Reading mutations in an antibody against a phage tail fibre assembly protein

The target is a phage tail fibre assembly protein from Enterobacterales: MNKIYFSQDPVGFYIEGVSAVPSNAIEVSADIYNEFAGVAWPDGKVLGADDSGYPTWIDAPPPSHDELIAQAEAEKQRLIDETNVWINGQQWPSKLALGRLSEDEKAQFNEWLDYLDAVSAVDTSTAPDIEWPTPPEQPAS

The starting binder is an antibody Fv with a heavy chain (HC) and a light chain (LC): VH: QVQLQESGPGLVKPSQTLSLTCSFSGFSLSEFGMGVGWIRQPSGKGLEWLAHIWWDGDTNYNPSLKSRLTISKDTSKNQVSLKITSVTAADTAVYFCARTRLFFPKLDSWGQGTLVTVSS VL: DIQMTQSTSSLSASVGDRVTITCRASQSVGQRLNWYQQKPGKAVKLLIEWAKKLGSGVPSRFSGSGSGTDYTLTISSLQQEDFATYFCQQSYSYPYTFGQGTKLEIK

Predicted complex (target, then binder):
Amino acid sequence: MNKIYFSQDPVGFYIEGVSAVPSNAIEVSADIYNEFAGVAWPDGKVLGADDSGYPTWIDAPPPSHDELIAQAEAEKQRLIDETNVWINGQQWPSKLALGRLSEDEKAQFNEWLDYLDAVSAVDTSTAPDIEWPTPPEQPAS
Amino acid sequence: QVQLQESGPGLVKPSQTLSLTCSFSGFSLSEFGMGVGWIRQPSGKGLEWLAHIWWDGDTNYNPSLKSRLTISKDTSKNQVSLKITSVTAADTAVYFCARTRLFFPKLDSWGQGTLVTVSS
Amino acid sequence: DIQMTQSTSSLSASVGDRVTITCRASQSVGQRLNWYQQKPGKAVKLLIEWAKKLGSGVPSRFSGSGSGTDYTLTISSLQQEDFATYFCQQSYSYPYTFGQGTKLEIK
């Protein structure tokens, strides 16, 4: 029942009734869908379209090494900024200065400062092979 | 324990405004970094993020729907509301509200959802 | 918008199987990738945040992996209660889009 569509822009598969189908999409068979959606993506390839608008694997356009480094630097700065917003929103620096931080809060503050140090220390020259540090656990409630 | 519950009409006529309310407990939108979002799912279909509202009143909307959506909060009542104007059959879905947090948003507690049907 | 593509819309498996569901983003999402489980009649459950961190109360048979554009949810030994629909979601940039979902069914 559910028809499957493929669009070259935005590139991807769209299932009728699951997501909005772009106006430029074409209907494709389940066999075609499973050829691309049911398998691991080949190394160095991205989903693209052939001359007829049907799905095919195309070479990923490689960003330059300088572009990869710039992207990694921007991500590093985004993580630093968001972490500082979180720390300051908890008022931990002010509470420490006034002696109002509990032992549990001190431990949390130290974990987030260690995370900040780890992010700051990331070597972006190794882009794109970067594994970003995992942030500390946020309280559930 | 965090709990959220959606309420609203089960049936809305085309061109009308759909109004939904999320009532929640176990957290407050006066707390730093708290937010509530709305997600919908048409029958047998995937999830579509609609909007978030944050503790400080800031809002984010799905750009494809932004002209028709309004999210608002009443912090003292622990409620968040969503309005969708000029509804069509494409707006028929189960509507969920969910809690999120500022740092790397994730929907860590969801309501059960409420079905809204748009039919003449 | 960042498109999230799950490799299949449905998957048949037996109890005890190792199951892998993949999710590809149209651009890098920097490990800002969540996984959710949906069952009929139940609230949607956060399984994995930050690509690989287990959500509260999630059994250890669930794991997440990946970076950049390619992410994987793995169930190491499928249990009866794991038959559900699984969604990935990126929270890297607005709007926070979901994958199409993968329904895991009994073989």

The site combines target helices, bearing charged E75, R78 and E82 and hydrophobic L79, V85 and W86, with a proline-rich tail running from I130 to S141. Numbering is sequential along each chain, and binder residues are always marked HC or LC. Every structure and outcome here comes from computation, and none from measurement. Each candidate is compared with the parent sequence, the best design so far, which at the outset has no reliable pose on the target.

1. Problem: What does LC Y92E do by replacing an aromatic ring in CDR-L3 with an acid? Solution: Predicted binding is weaker. Neither version can be placed confidently on the target, so contacts cannot explain the loss. The tyrosine stays.

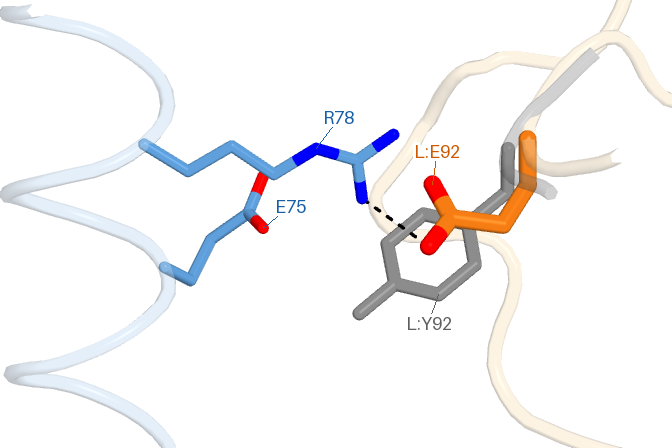
LC Y92E, with the old side chain in gray, the new one in orange, and target E75 and R78 in blue. Dashes in these pictures mark polar contacts in a single prediction; the discussion ignores those that don't recur across predictions.

2. Problem: How does LC S93V fare, exchanging a small polar CDR-L3 side chain for a branched, nonpolar one? Solution: The mutation is predicted to be damaging and is dropped. The pose remains uncertain, which leaves the cause open.

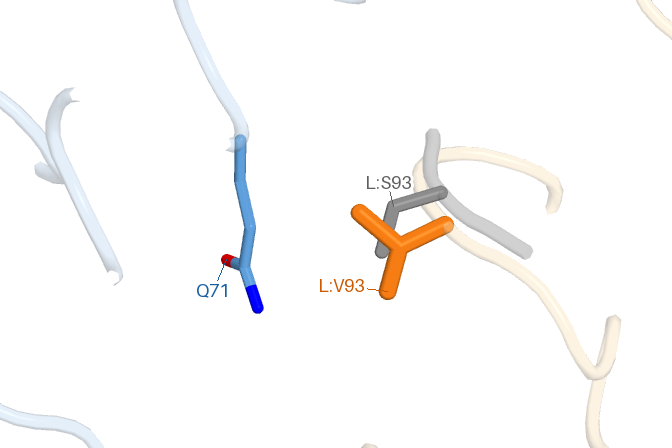
LC S93V beside target Q71, with the old binder overlaid on the new pose.

3. Problem: What follows when LC R32Y trades a positive charge in CDR-L1 for an aromatic ring? Solution: This candidate is expected to be a weaker binder. Losing a cation may matter against so acidic a target, though there is no dependable pose to support that inference.

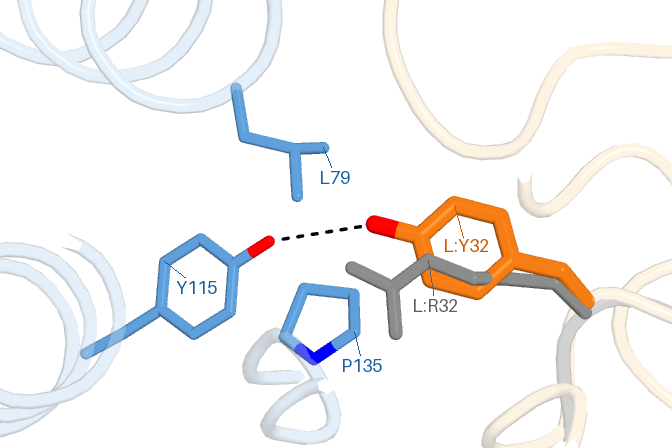
LC R32Y with target L79, Y115 and P135, the old binder superimposed on the new pose.

4. Problem: And if LC R32D reverses the charge at the same position? Solution: Predicted binding is again weaker, with the pose still unresolved. Both replacements remove the positive charge, suggesting that it is useful here, and the parent sequence keeps arginine.

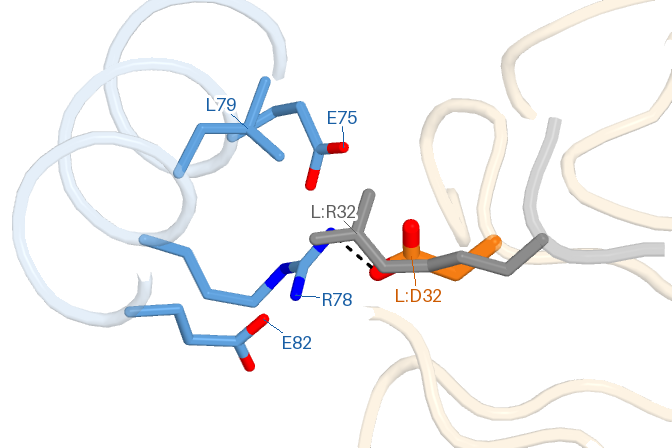
LC R32D among target E75, R78, L79 and E82.

5. Problem: What is the effect of LC K52G, which puts glycine in CDR-L2? Solution: It is predicted to be damaging, so lysine remains. Glycine removes a charge and frees the backbone, but without a trustworthy pose neither effect can be singled out.

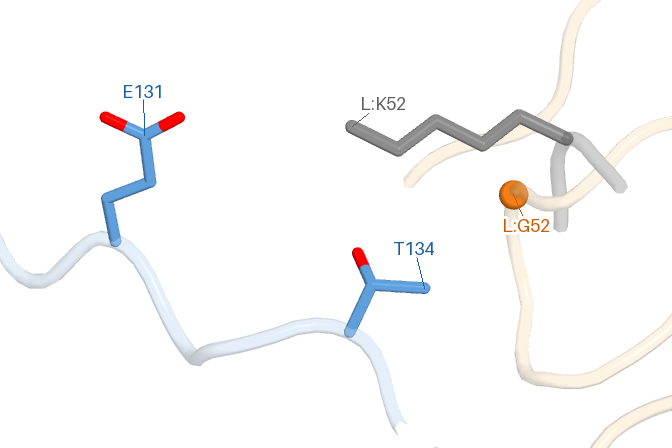
LC K52G near target E131 and T134.

6. Problem: How does a flexible methionine compare with a rigid ring in CDR-H1, as in HC F32M? Solution: Weaker binding is predicted, and phenylalanine is retained. Both are hydrophobic, so shape may matter, although no reliable contacts are available to show it.

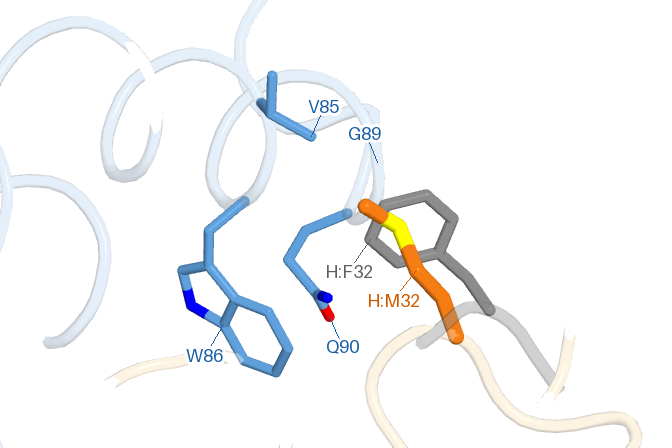
HC F32M with target V85, W86, G89 and Q90.

7. Problem: What happens when HC K106N swaps a long, basic CDR-H3 side chain for a short amide? Solution: The candidate is expected to be a weaker binder and is set aside. Lost charge or reach could be responsible, but the placement is too uncertain to tell.

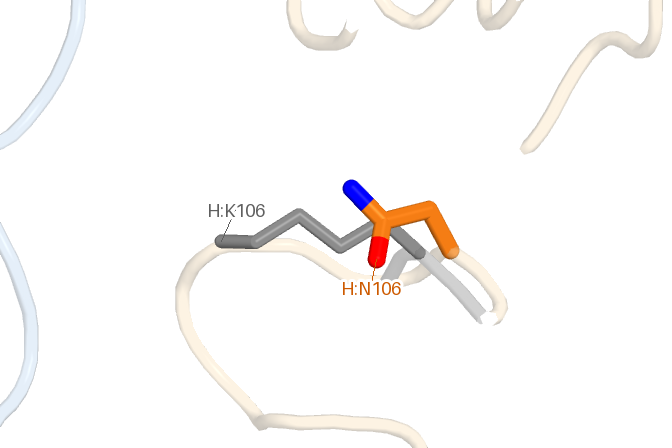
HC K106N, with the old binder overlaid on the new pose and no target residue near enough to draw.

8. Problem: What comes of HC L102F, which makes an aliphatic CDR-H3 residue aromatic? Solution: Predicted binding is far stronger. The leucine version has no settled pose, whereas HC F102 rests against target V85. A broad, flat ring plausibly fits this hydrophobic helix surface better and helps seat the loop. This candidate becomes the parent sequence.

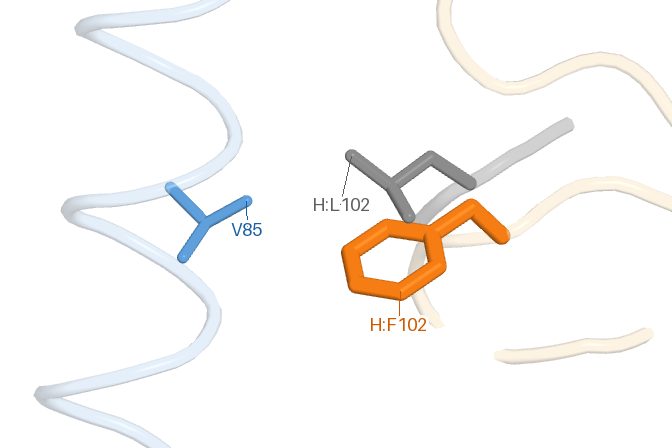
HC L102F beside target V85.

9. Problem: Does it matter if LC G30S adds a small side chain to CDR-L1? Solution: Yes, the mutation is predicted to be advantageous and is carried forward. Glycine only grazes target E75 and W132, while serine packs against E75. The gain may come from filling a small gap or from restraining the loop.

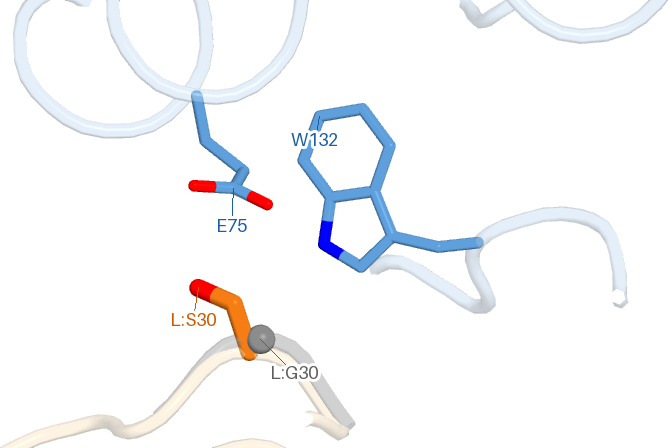
LC G30S with target E75 and W132.

10. Problem: How does CDR-H3 respond to HC F103P, a proline in place of phenylalanine? Solution: This candidate is expected to be a stronger binder and becomes the parent sequence. HC F103 lies against target L79, E82, W112, Y115 and P135, and its backbone hydrogen-bonds to Q138. Proline touches just E82 and W86, but its neighbours compensate: HC F102 gains packing on E82 and a backbone hydrogen bond to Q138, while HC F104 reaches L79. Proline's constrained backbone probably shapes the loop so that the flanking rings fit better.

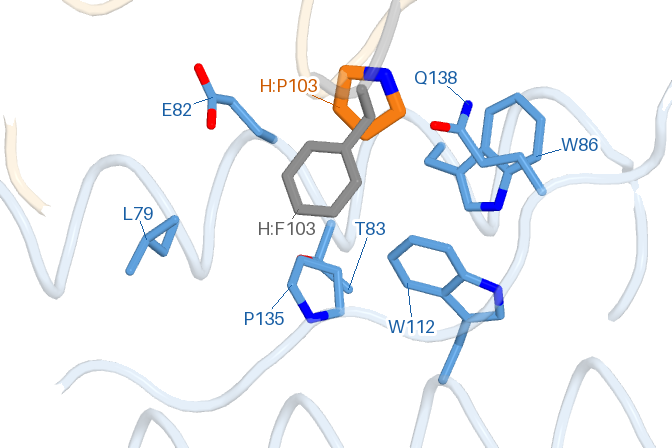
HC F103P among target residues including L79, E82, W86 and Q138.

11. Problem: What does LC W50D do by placing aspartate at a tryptophan position in CDR-L2? Solution: Predicted binding is far weaker, and the mutation is rejected. Tryptophan packs against target L79, T134 and P135 and hydrogen-bonds to the backbone of P133. With aspartate, the antibody no longer has a reliable pose. A likely reason is the cost of burying a negative charge against a largely nonpolar patch on an acidic protein.

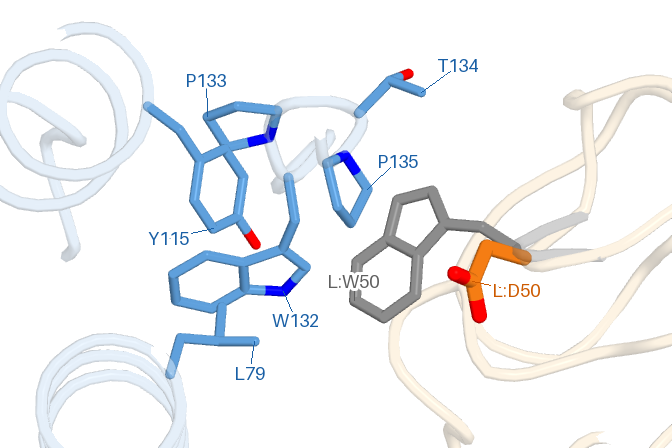
LC W50D laid onto the earlier design's pose, near target L79, P133, T134 and P135.

12. Problem: What about LC W50S, a small neutral residue in the same place? Solution: It is predicted to be tolerated, with about the same result as the parent sequence, which is kept. Serine retains contact with target P135 but gives up tryptophan's other interactions, while LC S30 gains packing on target W132. This suggests that aspartate's penalty owes more to its charge than to the missing ring.

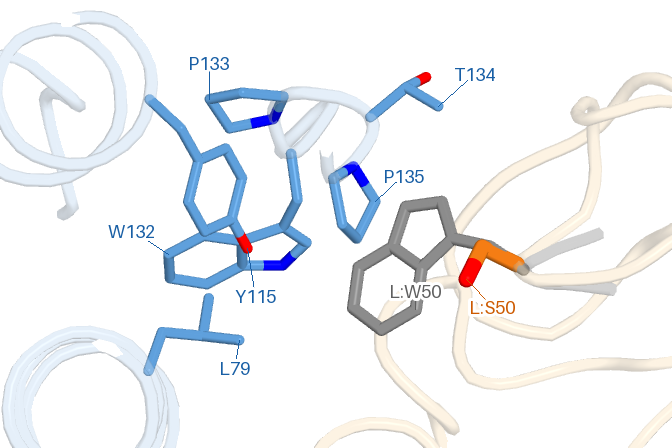
LC W50S with target L79, W132, P133, T134 and P135.

13. Problem: How does a much larger side chain fare in CDR-L1 with LC S30Y? Solution: Predicted binding is essentially unchanged, so serine stays. Tyrosine keeps the contact with target E75 and adds W132. Elsewhere, HC R99 loses its hydrogen bond to the target A140 backbone, and LC Q31 no longer packs against target E131. Gains and losses may cancel.

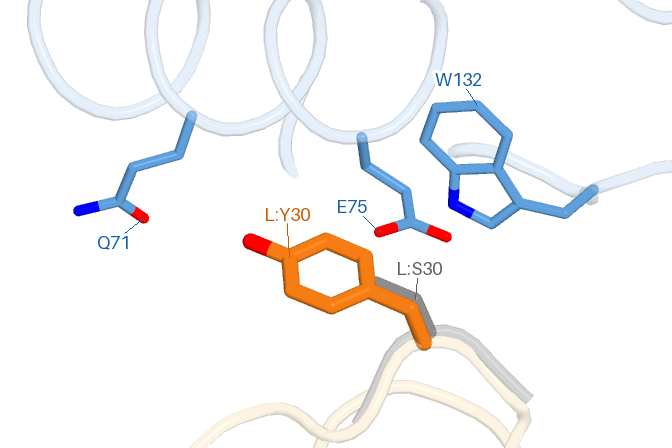
LC S30Y near target Q71, E75 and W132.

14. Problem: What changes when LC K52R exchanges one basic CDR-L2 residue for another? Solution: Very little, as the mutation is predicted to be tolerated. Either residue forms a salt bridge with target E131. Arginine also packs against E131, while LC Q31 stops doing so. The shared charge seems to be what counts, and the parent sequence keeps lysine.

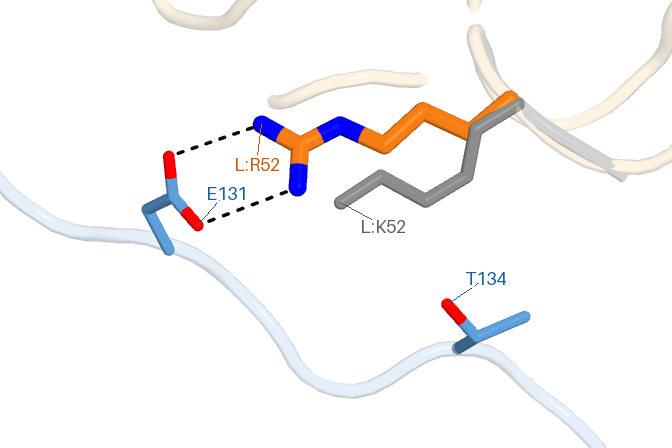
LC K52R beside target E131 and T134.

15. Problem: What results from HC R101F, which turns a charged CDR-H3 position aromatic? Solution: The candidate is expected to bind about as well as the parent sequence and is not adopted. Arginine hydrogen-bonds to the backbone of target P139, whereas phenylalanine packs against that proline. This packing may offset the loss of that bond and of others, from HC R99 to target A140, HC K106 to target Q138 and LC D1 to target D43.

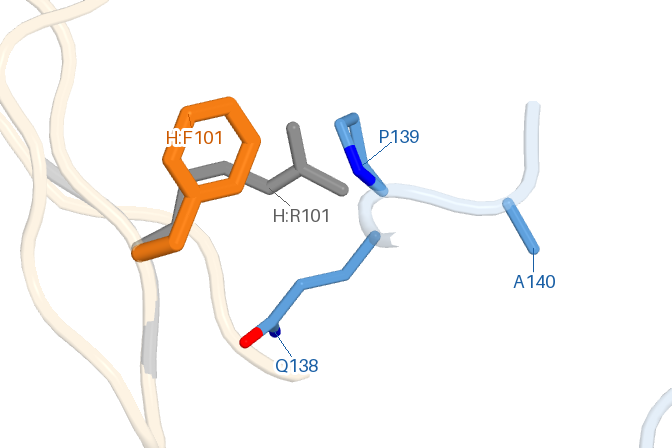
HC R101F with target Q138, P139 and A140.

The best design overall is HC L102F + HC F103P + LC G30S, with a confident pose and far stronger predicted binding than the start: VH: QVQLQESGPGLVKPSQTLSLTCSFSGFSLSEFGMGVGWIRQPSGKGLEWLAHIWWDGDTNYNPSLKSRLTISKDTSKNQVSLKITSVTAADTAVYFCARTRFPFPKLDSWGQGTLVTVSS VL: DIQMTQSTSSLSASVGDRVTITCRASQSVSQRLNWYQQKPGKAVKLLIEWAKKLGSGVPSRFSGSGSGTDYTLTISSLQQEDFATYFCQQSYSYPYTFGQGTKLEIK

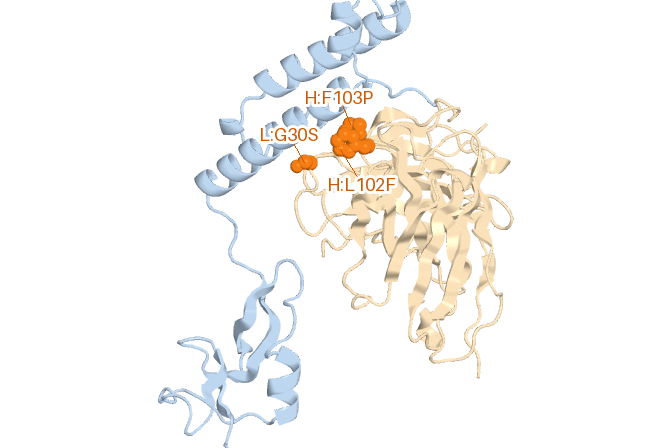
The whole final complex, with the target in pale blue, the binder in pale orange, and the side chains of HC L102F + HC F103P + LC G30S as orange spheres.

For this target, the predictions favor a hydrophobic centre built from aromatic rings. HC F102 covers target E82, V85 and W86, HC F32 meets V85, W86 and G89, and HC F104 lies against L79, W112, Y115 and P135. At HC 103, proline is preferred to another phenylalanine.

Around that centre, they favor positive charges facing the target's acids: LC R32 pairs with E75 and E82, and lysine or arginine at LC 52 pairs with E131. Polar side chains hold the target's tail, with HC K106 hydrogen-bonding to Q138, and HC R99, HC R101, LC Q31 and LC K53 to its backbone. There is latitude at LC 30 (serine or tyrosine rather than glycine), LC 50 (tryptophan or serine) and HC 101 (arginine or phenylalanine).

The predictions argue most strongly against aspartate at LC 50. They also disfavor removing the positive charge at LC 32, LC 52 or HC 106, along with HC F32M, LC Y92E and LC S93V, although those comparisons come from a parent sequence with no reliable pose.